The target is gamma-glutamylcyclotransferase from Methylovulum.

Target sequence: MFMSEFLFVYGSLRADSGSPMAQMLAEVAVYQGHAVMSGRLYEVAGYPGAVESADPAETVHGELYRIVDPSVLLAILDQYEECSAEFAAPQEYIRKRLTVRLAGGSLLRAWCYVYQWEVEGLQRIVSGDYLGYR

Starting minibinder sequence: MRRYYSPEFRGALRFVILIAVAPDLSYEEREERLERAIRYIKEQYPNNEELTRTLDRILEAFRSVIEEKER

A model of the two together, with the target as the first chain:
Amino acid sequence: MFMSEFLFVYGSLRADSGSPMAQMLAEVAVYQGHAVMSGRLYEVAGYPGAVESADPAETVHGELYRIVDPSVLLAILDQYEECSAEFAAPQEYIRKRLTVRLAGGSLLRAWCYVYQWEVEGLQRIVSGDYLGYR
Amino acid sequence: MRRYYSPEFRGALRFVILIAVAPDLSYEEREERLERAIRYIKEQYPNNEELTRTLDRILEAFRSVIEEKER
């Protein structure tokens, strides 16, 4: 069965960041709106890492895109995020599907680069919103 | 440990991604343009080993995806 694939972004790929990578994403995917995931956001080393959380008070803000050519784009983004098989385990990020919520309340399954390394000692971004933190 | 990316690195990545997912081009046309773009970028930044290795991995990843789609 063929289904639409979505990408949730919470760091430098966000539309409001003004970065070349955000500009690229807007050209190759279809912006769906602001969304949140259940998680905690951390400052890693000039870039953010999000981990999942079961606590309903904990959210990470981001943006949702529908991917036009998911096989090609995700394979390339995996190289950018160093998430493919040639990189040593455990990789800093893992690409996995998770549930995100749009502003209208819709729930969607989206790909996300989730942080895998230990977060103890990292500064938590309590707002869950990386663009306001920078 | 995530690599630090310069503005030049990010611009190069944007350029090659736009080619790789160009909806108006066949996969063969995309591959040809990717090869040329990557060669050009390597010539402009010959001392940037991180960029060179990443671009090589991107071309290989693209080829692998195309091969799987042709199966």

Nothing here has been tested in the lab: all structures and effects on binding are model predictions.

## Variant 1: L13W

Leu13, in the binder's first helix, rests against the target's Met21 and Tyr80. With L13W, the design comes out level with the starting one in the prediction. Tryptophan keeps both partners and reaches the target's Ile76 and Gln79, but binder Tyr5 loses its packing against Tyr80. The gain and loss may cancel, and leucine stays.

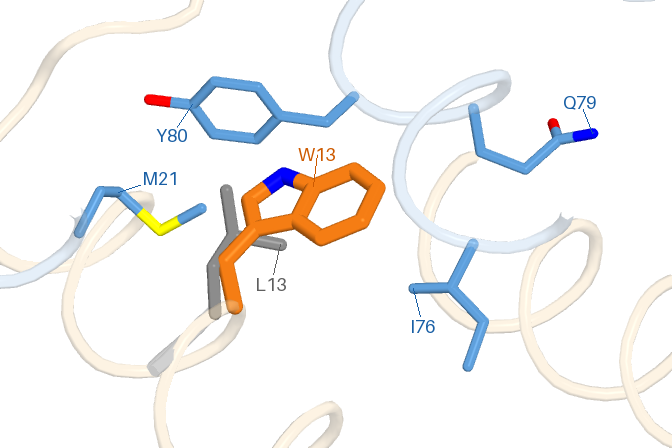
L13W beside target Met21, Ile76, Gln79 and Tyr80, with the old side chain gray, the new one orange and target residues blue. In every panel, a dashed line is a polar contact in that particular model; some don't hold up in repeat predictions, and the text doesn't count them.

## Variant 2: M1R+R2E+I17R

In the binder's N-terminal loop, Met1 makes a backbone hydrogen bond to target Glu92, while Arg2 forms a salt bridge with Glu81 and lies against Tyr47 and Tyr93. Ile17, in the first helix, touches target Met24 and Ile76. This variant falls far behind in the prediction, with no reliable bound pose. Reversing a charge beside glutamates and putting arginine into a nonpolar patch could each be costly, but their effects are not separated.

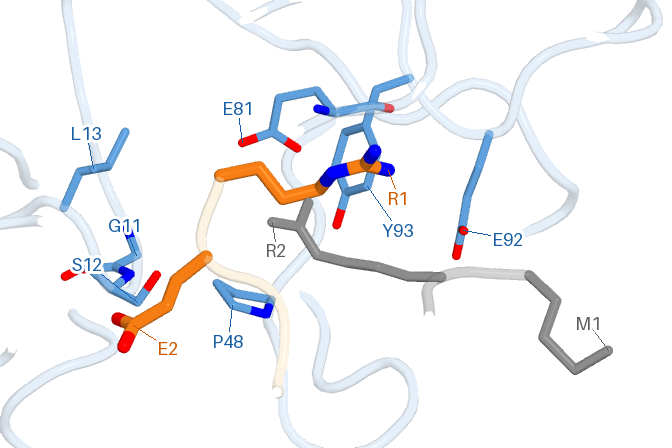
M1R and R2E laid onto the earlier design's pose, near target Ser12, Glu81, Glu92 and Tyr93.

## Variant 3: R3K

Binder Arg3, in the same loop, forms a salt bridge with target Glu82. The prediction puts R3K about even with the current lead. Lysine preserves the charge and the bridge, and binder Arg2 picks up contact with target Glu92. Arginine's particular shape appears unnecessary here, though the mutation is not adopted.

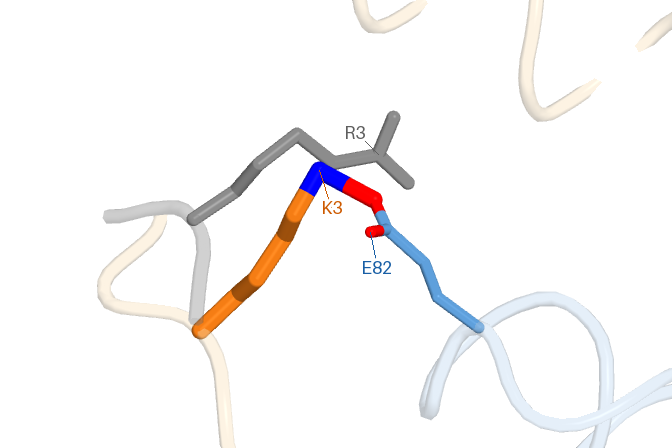
R3K beside target Glu82, with the old binder laid onto the new pose.

## Variant 4: Y27L+R57G+I58V

Tyr27, in the binder's second helix, only grazes target Asp69 and Val72. In the third helix, Arg57 hydrogen-bonds to target Gln79 and touches Glu86 and Phe87, while Ile58 sits against Ile76 and Gln79. The combination comes out behind in the prediction.

Leu27 finds no stable partner, Gly57 hardly reaches Gln79, and Val58 keeps only Ile76. Binder Ala61 also loses Gln79, and the Arg3 salt bridge disappears. Thinner packing around Gln79 is a plausible cause, as is glycine's tendency to destabilize helices, but no single mutation can be blamed.

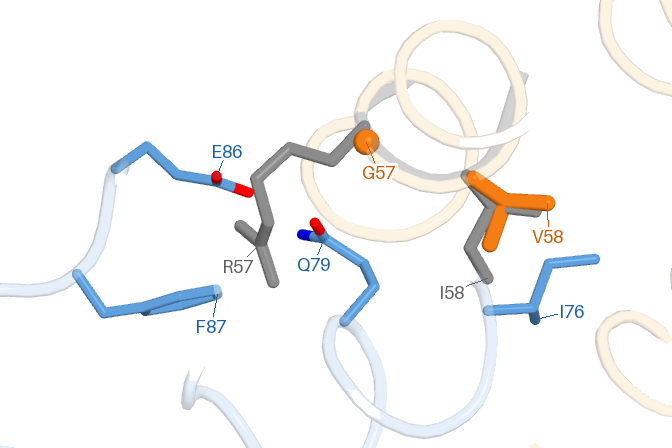
R57G and I58V with target Ile76, Gln79, Glu86 and Phe87.

## Variant 5: V21Y

Val21, in the binder's first helix, nestles among the target's Val28, Val72 and Leu73. V21Y lands far behind in the prediction. Tyrosine retains those neighbors and even adds a hydrogen bond to the backbone of target Asp69, while binder Arg2 loses target Tyr47 and binder Arg3 loses its salt bridge. The ring may be too bulky for this site, shifting the binder enough to disturb distant contacts.

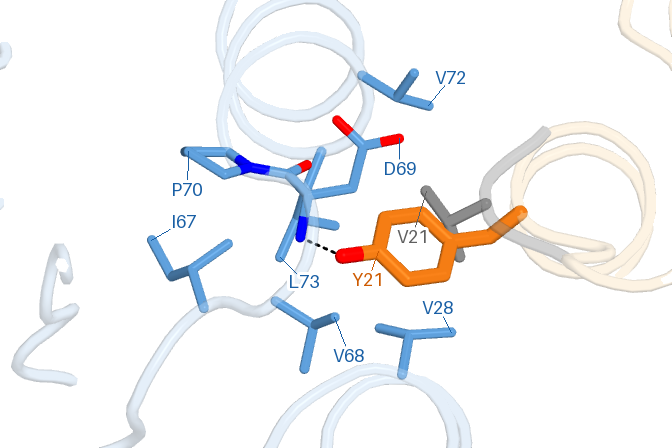
V21Y among target Val28, Asp69, Val72 and Leu73.

## Variant 6: Y27D

Binder Tyr27 makes only glancing contact with target Asp69 and Val72. In the prediction, Y27D neither gains nor loses appreciable ground. Aspartate has no lasting contact with the target, and the loss of packing between binder Arg2 and target Tyr47, and between binder Ala61 and target Gln79, carries no evident cost. Position 27 seems peripheral, and the current lead is unchanged.

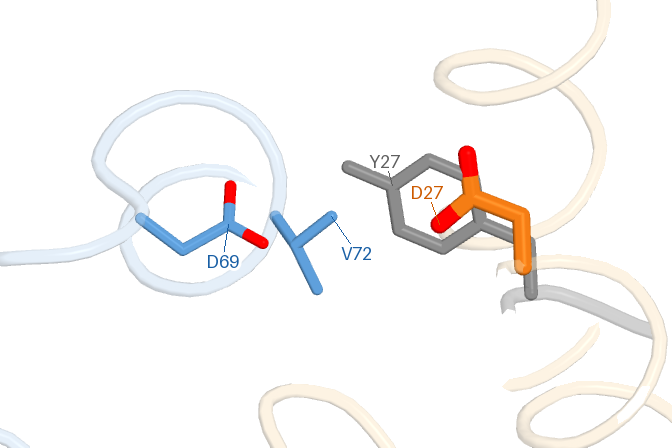
Y27D near target Asp69 and Val72.

## Variant 7: R10Q

Arg10, in the binder's first helix, leans on target Pro20 and has no salt-bridge partner on the target. R10Q comes out far ahead in the prediction and becomes the current lead.

Glutamine touches both Pro20 and Met21 of the target. Binder Ile17 now reaches that methionine too, and binder Tyr5 gains a hydrogen bond to target Glu82. A shorter, uncharged side chain probably suits this nonpolar spot better and lets the helix settle against it.

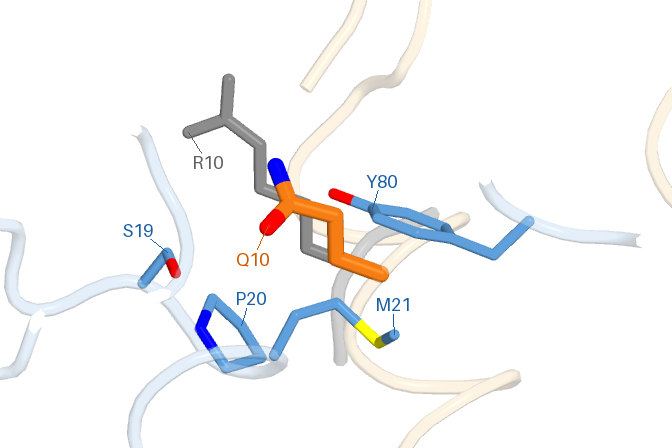
R10Q with target Ser19, Pro20, Met21 and Tyr80.

## Variant 8: R3G

In the current lead, which now carries Gln10, binder Arg3 lies against target Tyr47 and no longer pairs with Glu82. R3G comes out level in the prediction. Glycine merely brushes target Gly46 and Tyr47, which suggests that the arginine side chain contributes little. The current lead retains Arg3.

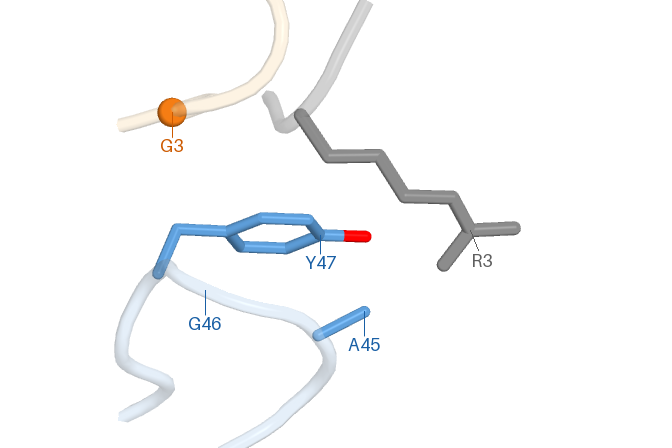
R3G next to target Ala45, Gly46 and Tyr47.

## Variant 9: R2N+V21I+I58R

Binder Arg2 now forms salt bridges with target Glu82 and Glu92. Binder Val21 touches target Val28, Val72 and Leu73, and binder Ile58 touches Ile76 and Gln79. The prediction leaves this variant far behind, and its placement on the target is uncertain. It removes a paired charge, enlarges a possibly snug side chain and brings a charge up to Ile76. Any of these could contribute.

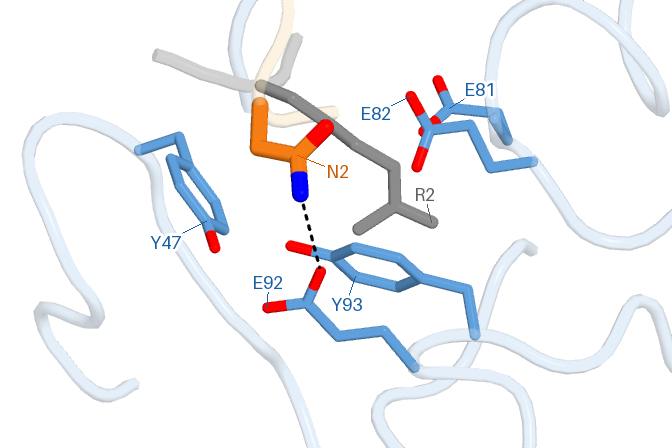
R2N with target Tyr47, Glu81, Glu82, Glu92 and Tyr93.

## Variant 10: I17L

Binder Ile17 sits against the target's Met21, Met24 and Ile76. I17L comes out behind in the prediction, although leucine touches the same residues. Nearby contacts rearrange: binder Gln10 loses target Met21 and Ala61 loses target Ala75, while binder Leu18 gains target Met24 and Tyr27 hydrogen-bonds to target Asp69. These exchanges do not clearly explain the result, but isoleucine's branching may fit the patch better.

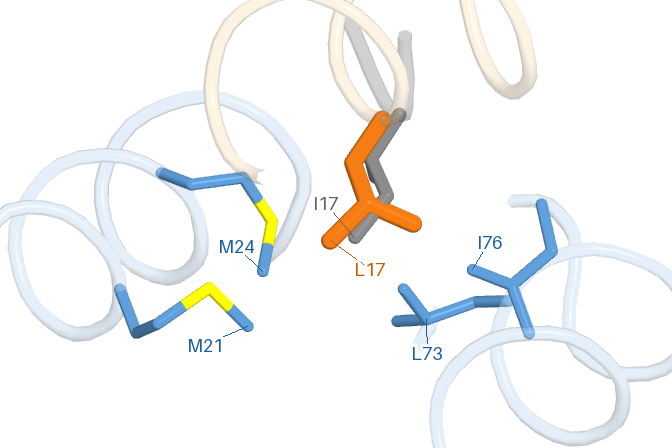
I17L among target Met21, Met24, Leu73 and Ile76.

## Variant 11: R3S

Binder Arg3 rests on target Tyr47. With R3S, the design keeps pace with the current lead in the prediction. Serine holds that contact and adds a hydrogen bond to the backbone of target Gly46, to no clear benefit. As with lysine and glycine, the position appears tolerant, and the mutation is not carried forward.

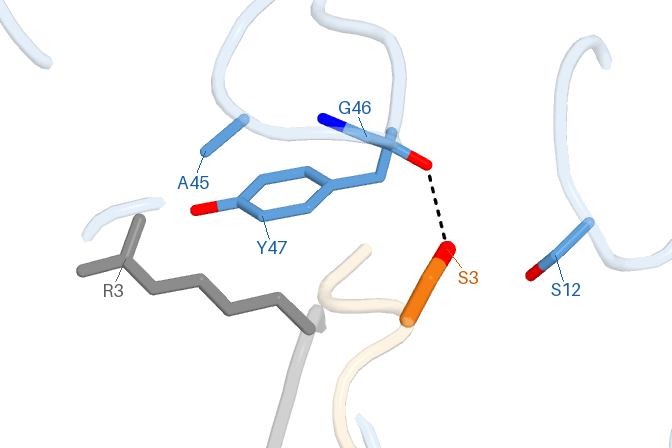
R3S beside target Ser12, Ala45, Gly46 and Tyr47.

## Variant 12: I17L+Y27F+I58A

Binder Ile17 contacts target Met21, Met24 and Ile76, and binder Ile58 contacts Ile76 and Gln79. Binder Tyr27 just skims target Asp69. Together, the mutations come out far behind in the prediction.

Leu17 keeps its partners, Phe27 has no consistent contact, and Ala58 scarcely reaches Ile76 or Gln79. Since I17L alone costs less, the other mutations seem to add to the damage. Lost packing at position 58 is a reasonable suspect, though it is not tested alone.

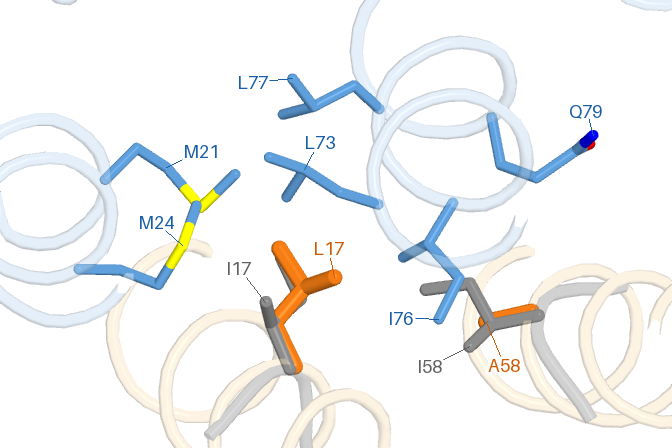
I17L and I58A with target Met21, Met24, Ile76 and Gln79.

## Variant 13: K69Q

Lys69, near the end of the binder's third helix, lightly touches target Ser71. K69Q ends up even with the current lead in the prediction. Glutamine forms a hydrogen bond to that serine, but at the interface's edge such a bond probably offers little over bonding to water. Lysine stays.

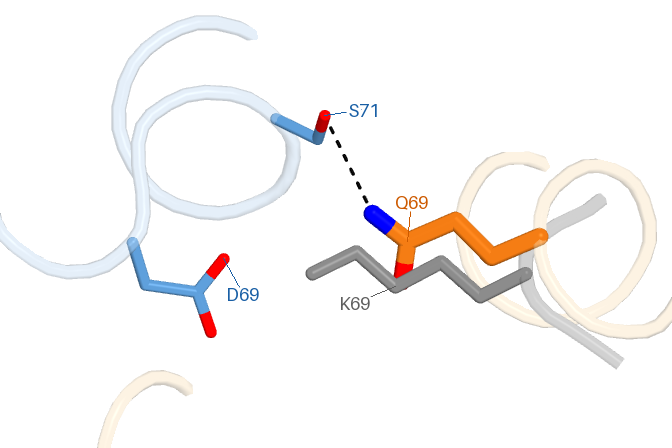
K69Q near target Asp69 and Ser71.

## Variant 14: R2K

Binder Arg2 pairs with the target's Glu82 and Glu92. R2K makes essentially no difference in the prediction. Lysine maintains both salt bridges and lies against target Glu81, Glu82 and Tyr93, so either positive side chain appears to serve. The current lead keeps arginine.

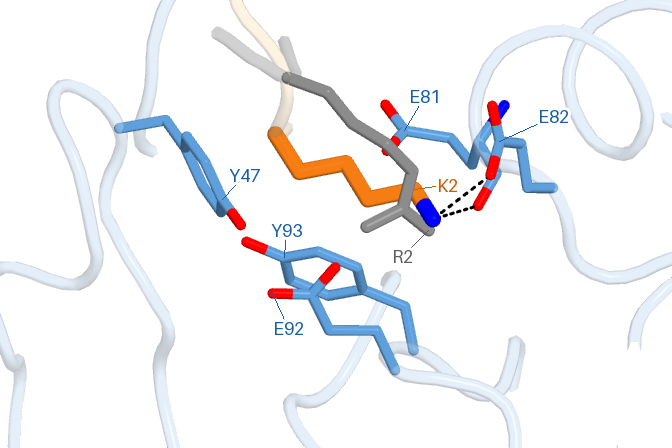
R2K with target Tyr47, Glu81, Glu82, Glu92 and Tyr93.

## Variant 15: I17K

Binder Ile17 fills the nonpolar patch formed by target Met21, Met24 and Ile76. I17K drops far behind in the prediction and yields no trustworthy pose. Burying a charge without a partner is the likely penalty. This single mutation also suggests that I17R could have been enough to undo variant 2.

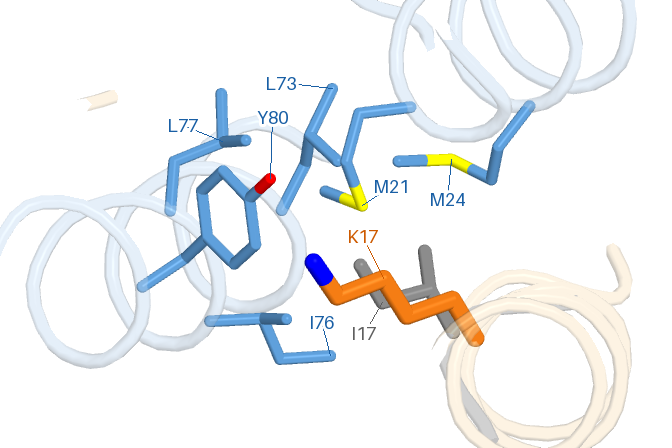
I17K with target Met21, Met24, Ile76 and Tyr80.

## Variant 16: M1Q+R3G+Y27D

In the current lead, binder Met1 only grazes target Ser12, Tyr47 and Tyr80. Binder Arg3 lies on target Tyr47, and binder Tyr27 skims target Asp69. This variant comes out ahead in the prediction and becomes the current lead.

Gln1 settles against target Val9 and Tyr10, hydrogen-bonds to the backbone of Tyr10 and Gly11, and bonds through its own backbone to Glu81. Binder Arg2 gains backbone hydrogen bonds to target Ser12 and Glu81, while binder Arg57 loses its bond to target Gln79. Gly3 makes only faint contact, and Asp27 none that persists.

A better-anchored N-terminus is the likely explanation. R3G and Y27D were each neutral alone, but M1Q is never tried by itself, and glycine's flexibility may help the loop reach this position, so the gain belongs to the combination.

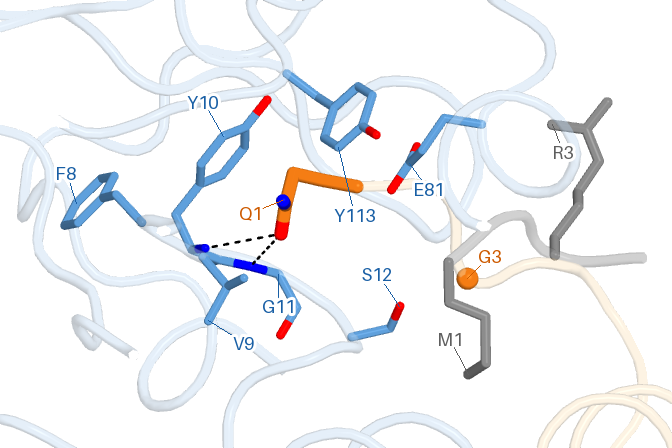
M1Q and R3G near target Val9, Tyr10, Gly11, Ser12 and Glu81, with the old binder laid onto the new pose.

## What the target wants

The best design is variant 16, which carries M1Q+R3G+R10Q+Y27D. It comes out far ahead of the starting design in the prediction, with a confidently modelled interface.

Final sequence: QRGYYSPEFQGALRFVILIAVAPDLSDEEREERLERAIRYIKEQYPNNEELTRTLDRILEAFRSVIEEKER

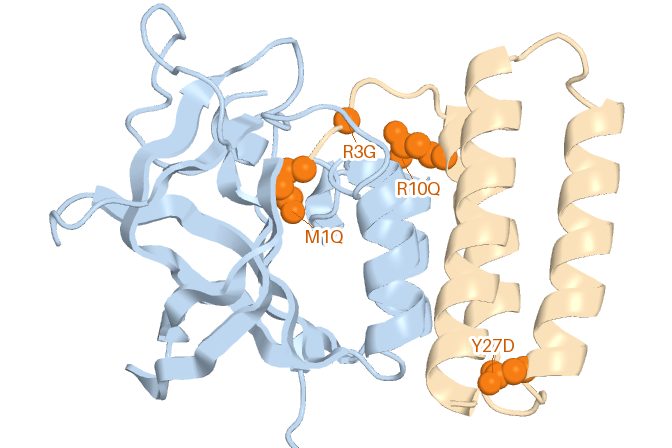
The final complex, with the target pale blue, the binder pale orange and side chains that differ from the start as orange spheres.

The predictions favor a closely fitted nonpolar core against the target's Met21, Met24, Val28, Val72 and Ile76. On the binder, that means isoleucine at 17, a compact valine at 21, and leucine or tryptophan at 13. Ile58 and Arg57, which cover target Gln79, look worth keeping, though they were changed only in combinations. Beside target Pro20 and Met21, neutral glutamine at binder position 10 is strongly preferred to arginine.

At the binder's N-terminus, the predictions favor arginine or lysine at position 2, facing target Glu82 and Glu92, and a loop that hydrogen-bonds to the backbone around target Tyr10 and Gly11, as it does with Gln1 and Gly3 together. Binder positions 3, 27 and 69 tolerate the single substitutions tried.

The changes predicted to be harmful are a charge or even a leucine at binder position 17, a bulky ring at 21, and combinations that shrink or charge position 58. Extra contacts alone are a poor guide, since several variants add a hydrogen bond without any predicted benefit.